# Exploring a nanobody against a thioredoxin family protein

Our target was a thioredoxin family protein from Alphaproteobacteria: MNLATFFLSSTRLAALCAAVFITCWPALSRAADIELVMFERPFCEWCEAWNEEVGDAYAITQEGKFAPLRRVQLNDAHPADLKDIRWPRFTPTFVMMVDGEEVGRIRGYPGEEFFWGLLGELIEKARAEQ

Our starting nanobody, numbered sequentially rather than by an antibody scheme, was: QGQLVESGGGLVQPGGSLRLSCADAGDLSAYFIMAWYRQAPGKERELVARITRSGRTYYADFVKGRFTISRDNAKSTLYLQMNSLKPEDTAMYYCARPDQEEPMLIYWGQGTRVTVSA

Structure prediction before any mutation:
Amino acid sequence: MNLATFFLSSTRLAALCAAVFITCWPALSRAADIELVMFERPFCEWCEAWNEEVGDAYAITQEGKFAPLRRVQLNDAHPADLKDIRWPRFTPTFVMMVDGEEVGRIRGYPGEEFFWGLLGELIEKARAEQ
Amino acid sequence: QGQLVESGGGLVQPGGSLRLSCADAGDLSAYFIMAWYRQAPGKERELVARITRSGRTYYADFVKGRFTISRDNAKSTLYLQMNSLKPEDTAMYYCARPDQEEPMLIYWGQGTRVTVSA
């Protein structure tokens, strides 16, 4: 049995394993782009209720840090990154987006306590999509 | 039109237990969220507990582990198990849910009375 042939084979296998581990590294750096898109318009009484009861503090909550708020005017030109969602007809409407894909929505504002419960469901869906 | 009907209230001594039930003719498994509220005399209605369709629960701080919200979809019934009852828990108890199509519309039951007296 030639020792030189055995060591060369073992060295080539070790190099292949190292290359596989190196190529797996970029997958660990993937970060999800998560946002809560609020569709609103001027003179929307329920939008104003949400702003007062939830919106003023939203950014500092755990929910708001996980899914930052993005406001979109319902009647403005459709943003290119939202062109594929079913456009809301009702304000407020909240759409949970993960990497440009809708995972669910809250249609209307049912009051503060129900809103937090429904948002918790959307957050769990967003976590599952990561 | 959903009709929510509460039952199981009554008079109980401090430290006692009650289980409240909320029956609905509709399919509970389709409702995204349901809740128990209470209103003591002269006070505003306040959340006690809520449960989502996936089973995630939330309790008001005053509950302090004494109450448990649950549902039985086969029986179309929402429950509130109340243990270690205190005089401060004396109130009308209501179940509630948002409408599925117009969530600003909240359906309320007529309530069941809970009295905790020394």

Nothing here was measured; every structure and outcome was a computer prediction.

## Step 1: Ala35Met, Ala96Leu and Pro103Ile

We began with three binder mutations. Ala35 rested on target Phe114, Ala96 grazed it, and Pro103 lay against target Arg107, Gly108 and Pro110. The variant was predicted to associate far less readily than the starting design, which remained the current lead. No reliable pose emerged. Crowding was possible, but no single mutation could be blamed.

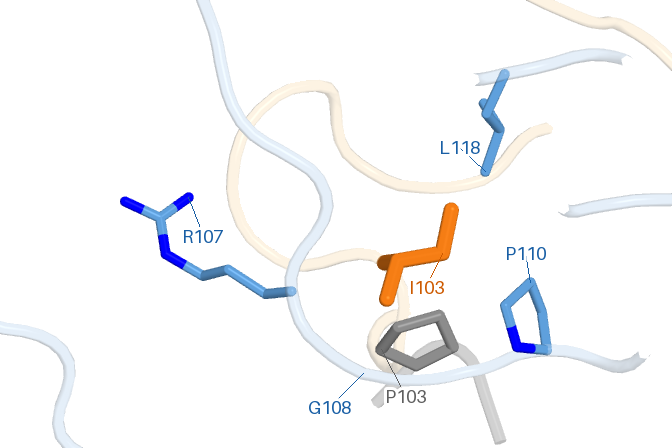
Pro103Ile near target Arg107, Gly108, Pro110 and Leu118, with the old side chain gray, the new one orange and the target blue. Each close-up shows one of several predicted models, with close polar atoms joined by dashes; the text counts only contacts that most of the models share.

## Step 2: Thr52His, Ser54Arg and Pro103Gln

In the binder, Thr52 and Ser54 hydrogen-bonded to target Glu121, while Pro103 sat by target Arg107. Computationally, the triple mutant bound very unfavorably compared with the current lead, and was dropped. Its placement was uncertain, leaving the cause unresolved.

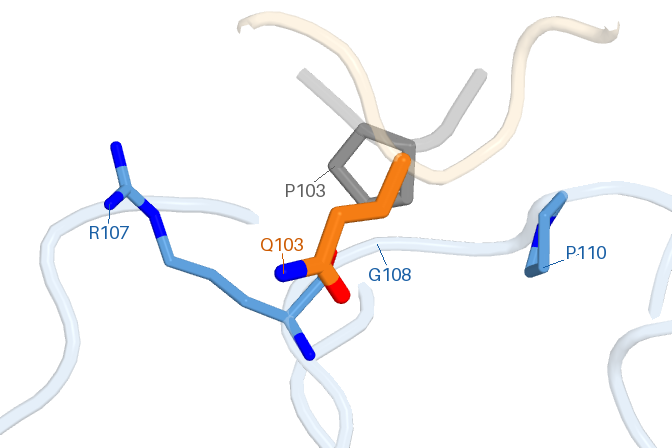
Pro103Gln, overlaid on the earlier pose, beside target Arg107, Gly108 and Pro110.

## Step 3: Glu102Asp

Glu102, in the binder's CDR3 loop, had no lasting target contact. Shortening it to aspartate produced far looser predicted binding, so the current lead stood. No convincing complex formed, which the contacts did not explain.

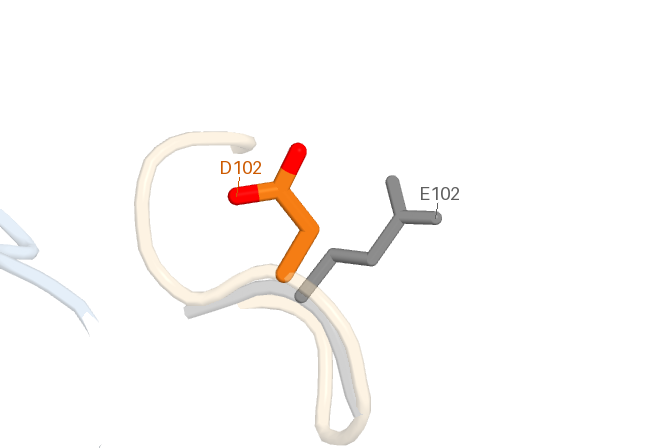
Glu102Asp, with no target residue close enough to draw.

## Step 4: Ile33Tyr

Over in CDR1, Ile33 nestled against the target helix at Phe114, Gly117 and Leu118. The tyrosine variant was predicted to associate far less readily than the current lead, and was discarded. It found no dependable pose, perhaps because the ring was too large for this close approach.

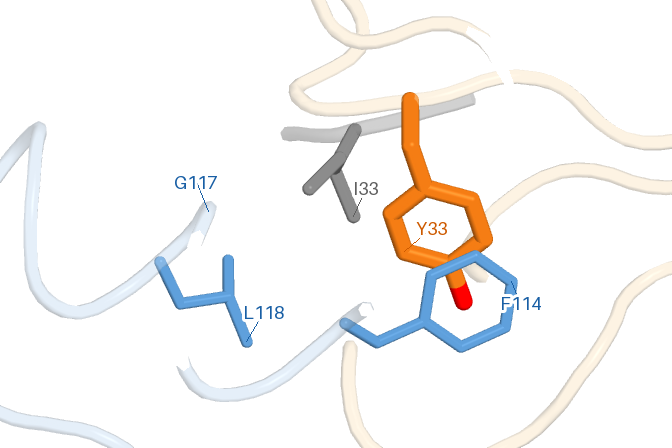
Ile33Tyr beside target Phe114, Gly117 and Leu118.

## Step 5: Glu102Phe

Back in CDR3, Glu102, which lacked a steady target partner, became phenylalanine. Computationally, this binder bound favorably compared with the current lead, and replaced it. Yet Phe102 made no persistent contact either, and binder Arg50 lost its salt bridge to target Glu113. The contacts left the gain unexplained.

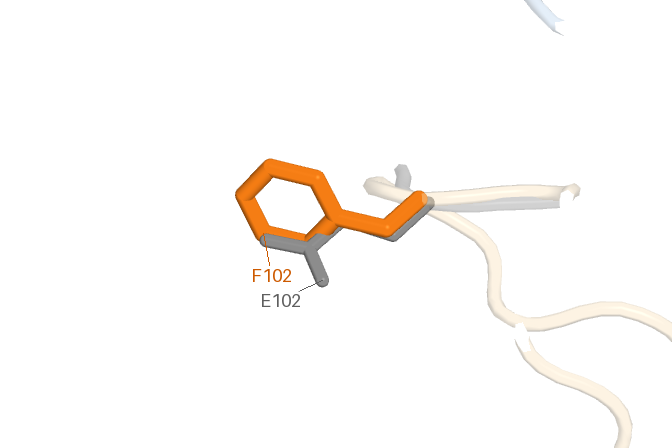
Glu102Phe, with no target residue within drawing range.

## Step 6: Arg50His

Arg50, in CDR2, hydrogen-bonded to the backbone of target Glu113 and leaned on Trp116 and Gly117. Histidine produced far looser predicted binding than the current lead, so arginine stayed. The pose was unresolved; histidine probably lacked the reach for that backbone bond.

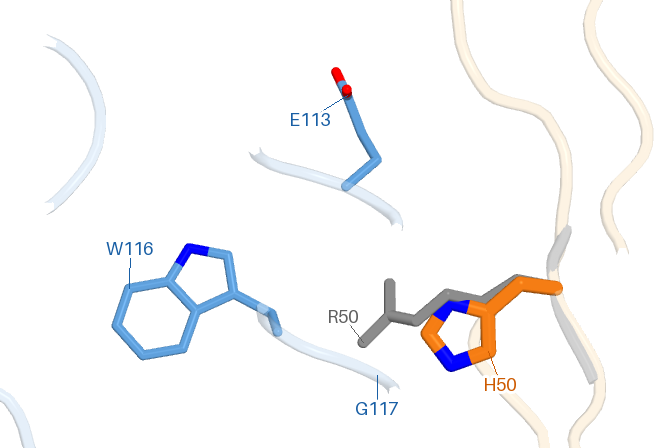
Arg50His, overlaid on the earlier pose, near target Glu113, Trp116 and Gly117.

## Step 7: Ile106Asn

The binder's Ile106, in CDR3, covered target Pro110 and Phe114. The asparagine variant was predicted to associate far less readily than the current lead, and was dropped. It could not be placed reliably. A polar amide was presumably a poor partner for those nonpolar rings.

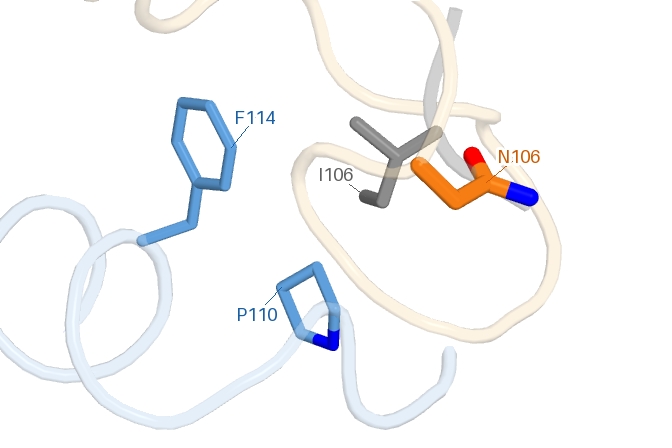
Ile106Asn, overlaid on the earlier pose, beside target Pro110 and Phe114.

## Step 8: Pro103Val

By now, binder Pro103 touched only target Arg107. Computationally, the binder carrying valine bound favorably compared with the current lead, and took its place.

Val103 formed a backbone-to-backbone hydrogen bond with target Arg107 and contacted target Ile106, Gly108, Tyr109, Pro110 and Leu118. Binder Arg56 gained contact with target Gly120 and lost a salt bridge to Glu124. Why might valine have helped? Proline has no backbone NH to donate, so valine probably allowed pairing with the target strand while adding nonpolar packing.

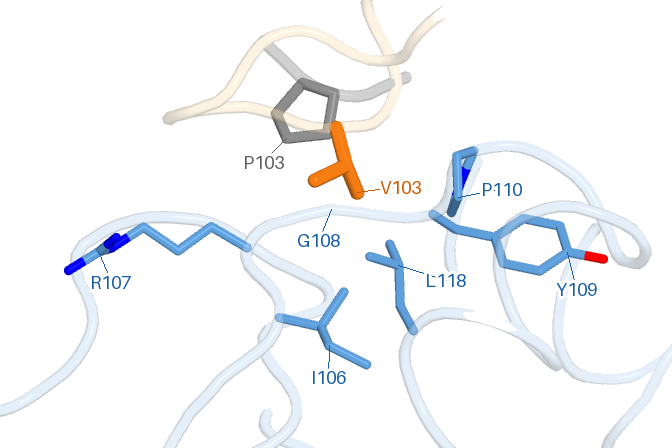
Pro103Val among target Ile106, Arg107, Gly108, Tyr109, Pro110 and Leu118.

## Step 9: Leu105Ile

Leu105, in CDR3, had no regular contact with the target. Isoleucine produced roughly equivalent predicted binding, and the current lead stood. It did not engage the target either, which likely explained the indifference.

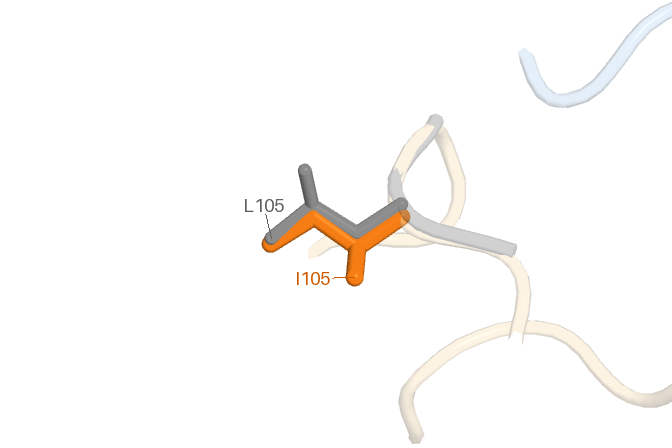
Leu105Ile, with no target residue near enough to show.

## Step 10: Ile106Val

Next, binder Ile106, against target Pro110 and Phe114, was trimmed to valine. The variant was predicted to associate about as readily as the current lead, which stayed. Valine kept Pro110 but lost Phe114, suggesting that a smaller branched, nonpolar residue sufficed.

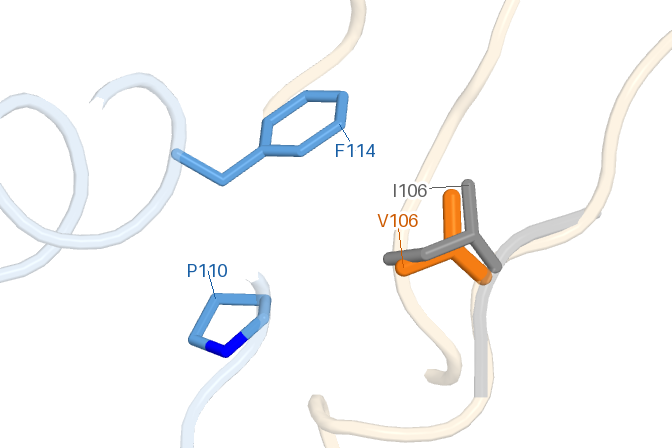
Ile106Val beside target Pro110 and Phe114.

## Step 11: Phe32Leu, Phe102Asp and Met104Ser

Phe32, in CDR1, only brushed target Leu118. In CDR3, Phe102 now lay against target Phe90 and Arg107, and Met104 against target Trp46 and Phe90. Computationally, the triple mutant bound favorably compared with the current lead, and all three mutations were carried forward.

Leu32 settled onto Leu118, Asp102 kept Phe90, and Ser104 kept Trp46. Leucine may have fitted better, but no mutation was isolated. Aspartate at 102 had fared badly in step 3, so its effect apparently depended on its surroundings.

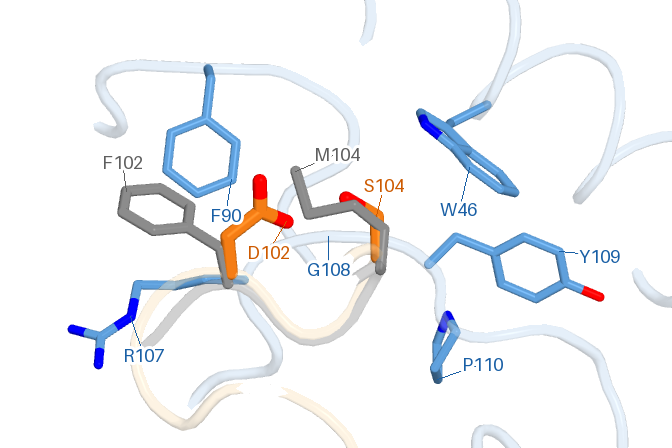
Met104Ser and Phe102Asp near target Trp46, Phe90 and Arg107 through Pro110.

## Step 12: Asp102Pro

Binder Asp102 rested on target Phe90. Proline produced looser predicted binding than the current lead, and was rejected. It touched Phe90 and Arg107, and binder Ser104 gained a hydrogen bond to the backbone of target Tyr109. However, binder Val103 and Ile106 lost target Tyr109 and Pro110, respectively. The rigid ring may have shifted the loop.

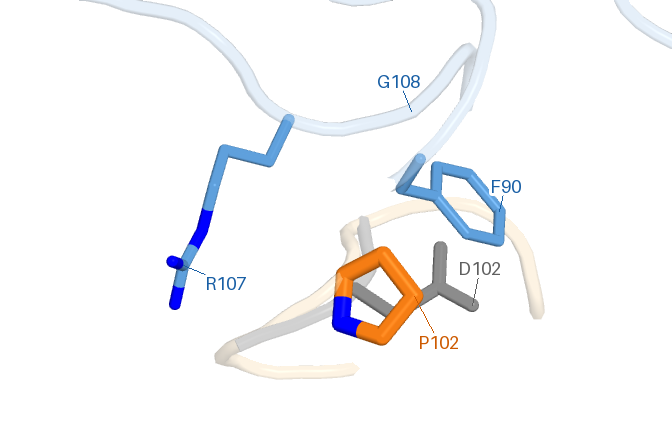
Asp102Pro beside target Phe90, Arg107 and Gly108.

## Step 13: Arg50Thr, Thr52Asn and Val103Leu

These binder residues all hydrogen-bonded to the target: Arg50 to the Glu113 backbone, Thr52 to Glu121, and Val103 to the Arg107 backbone. The variant was predicted to associate far less readily than the current lead, and was discarded.

Thr50 lost steady contact, and Leu103 still packed but lacked the backbone bond. Asn52 bonded to target Glu121 and the Gly117 backbone, while binder Arg56 switched its salt bridge from Glu121 to Glu124. The lost bonds plausibly mattered, though their effects could not be separated.

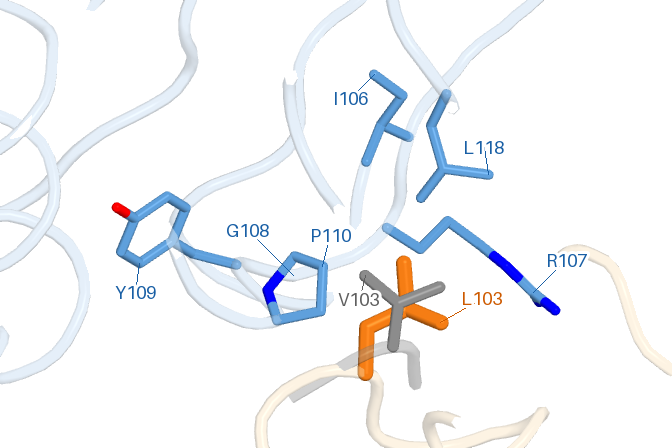
Val103Leu among target Ile106 through Pro110, and Leu118.

## Step 14: Glu101Asp

Glu101, in CDR3, formed a salt bridge with target Arg107. Computationally, the aspartate variant bound comparably to the current lead, which was retained. A backbone hydrogen bond to Arg107 replaced the bridge, and binder Arg50 regained target Trp116 and Gly117. Either these compensated, or the bridge may have mattered little.

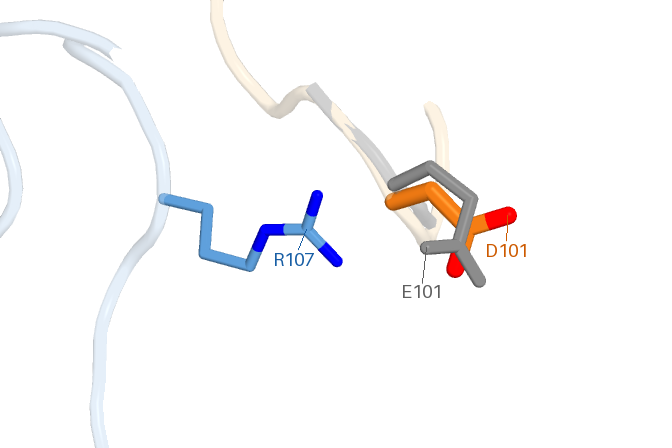
Glu101Asp beside target Arg107.

## Step 15: Ile106Met

We returned to binder Ile106, still on target Pro110 and Phe114. Methionine produced far looser predicted binding than the current lead, so isoleucine stayed. Met106 kept only Phe114. Despite new contacts elsewhere, binder Ile33, Ala96 and Pro98 lost target Gly117, Phe114 and Pro110, respectively. Taken with asparagine and valine, this suggested that a compact, branched shape mattered alongside nonpolar character.

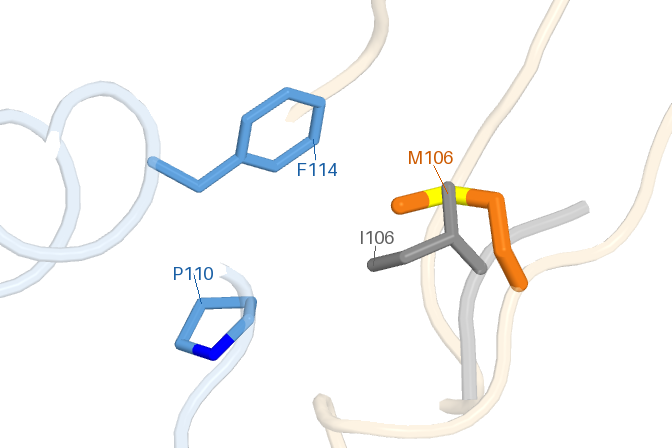
Ile106Met beside target Pro110 and Phe114.

## Step 16: Ala96Gly

At the base of CDR3, Ala96 now pressed against target Phe114. The glycine variant was predicted to associate less readily than the current lead, and was dropped. Glycine scarcely reached the ring, although binder Trp108 picked up contact with it. Removing the methyl group probably left a gap or loosened the backbone.

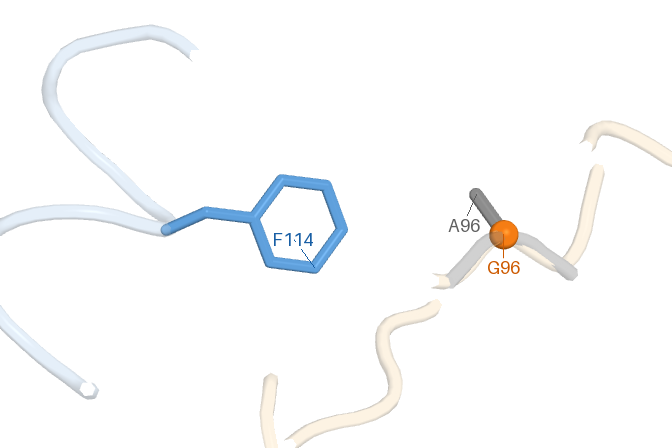
Ala96Gly beside target Phe114.

## Step 17: Ser54Ala

Ser54, in CDR2, hydrogen-bonded to target Glu121. Computationally, the alanine variant bound comparably to the current lead, which stood. Alanine lost the bond and merely grazed Glu121. Binder Thr52 and Arg56 presumably held that carboxylate well enough.

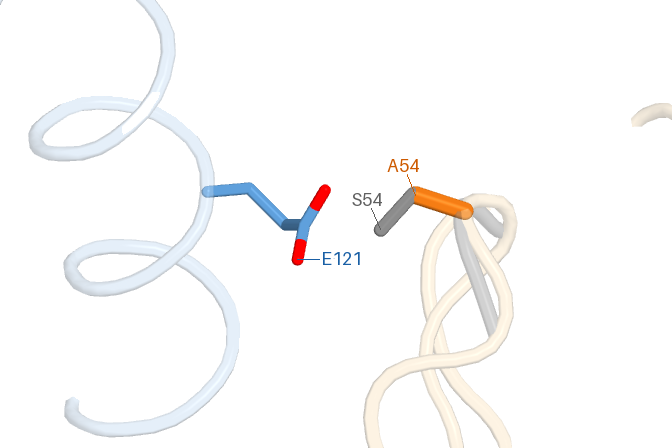
Ser54Ala beside target Glu121.

## Step 18: Thr52Arg

Binder Thr52 both touched and hydrogen-bonded to target Glu121. Arginine produced far looser predicted binding than the current lead, and was rejected. No trustworthy pose emerged. Despite its complementary charge, arginine was probably too bulky here.

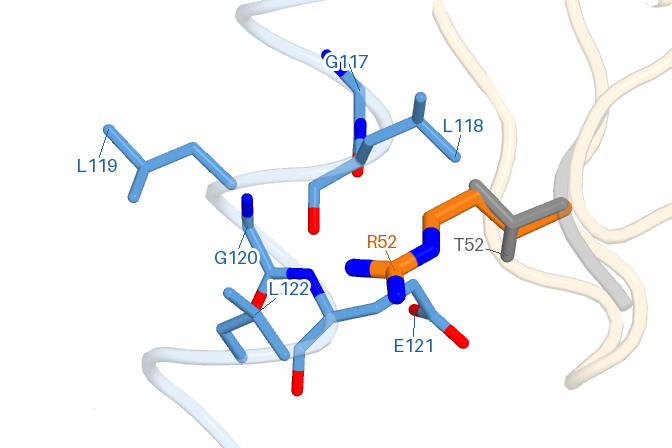
Thr52Arg, overlaid on the earlier pose, against target Gly117 through Leu122.

## What the predictions favored

The best design differed from the start by Phe32Leu, Glu102Asp, Pro103Val and Met104Ser. It was predicted to bind far better, with a confidently modelled interface.

Its sequence was: QGQLVESGGGLVQPGGSLRLSCADAGDLSAYLIMAWYRQAPGKERELVARITRSGRTYYADFVKGRFTISRDNAKSTLYLQMNSLKPEDTAMYYCARPDQEDVSLIYWGQGTRVTVSA

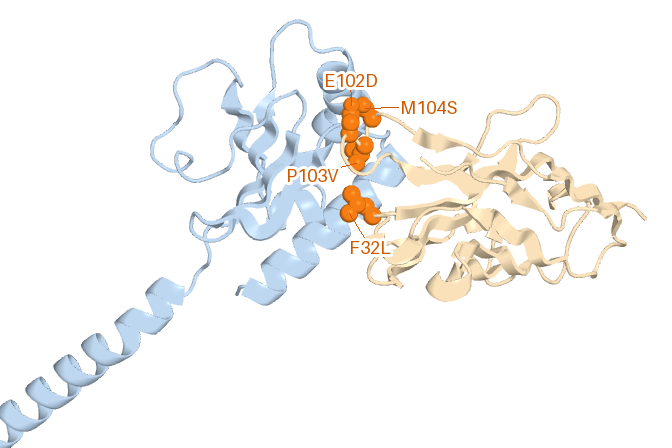
The whole final complex, with the target pale blue, the binder pale orange and side chains that differ from the start as orange spheres.

So what did this target want? Around its Pro110, Phe114 and Leu118, the predictions favored a snug nonpolar surface: binder Ile33, Ala96, and isoleucine or valine at 106, with Leu32, Ala35, Tyr37 and Pro98 completing the patch. At binder 103 they favored valine, whose backbone could pair with target Arg107.

Among polar contacts, they favored the binder's long Arg50 reaching the target's Glu113 backbone, and its small Thr52 beside target Glu121, alongside binder Arg56. Binder positions 54, 101 and 105 tolerated conservative mutations, while 102 depended on context.

The binder mutations to avoid, by these predictions, were bulky residues at 33 or 52, a shorter residue at 50, glycine at 96, proline at 102, and a polar or long, flexible side chain at 106.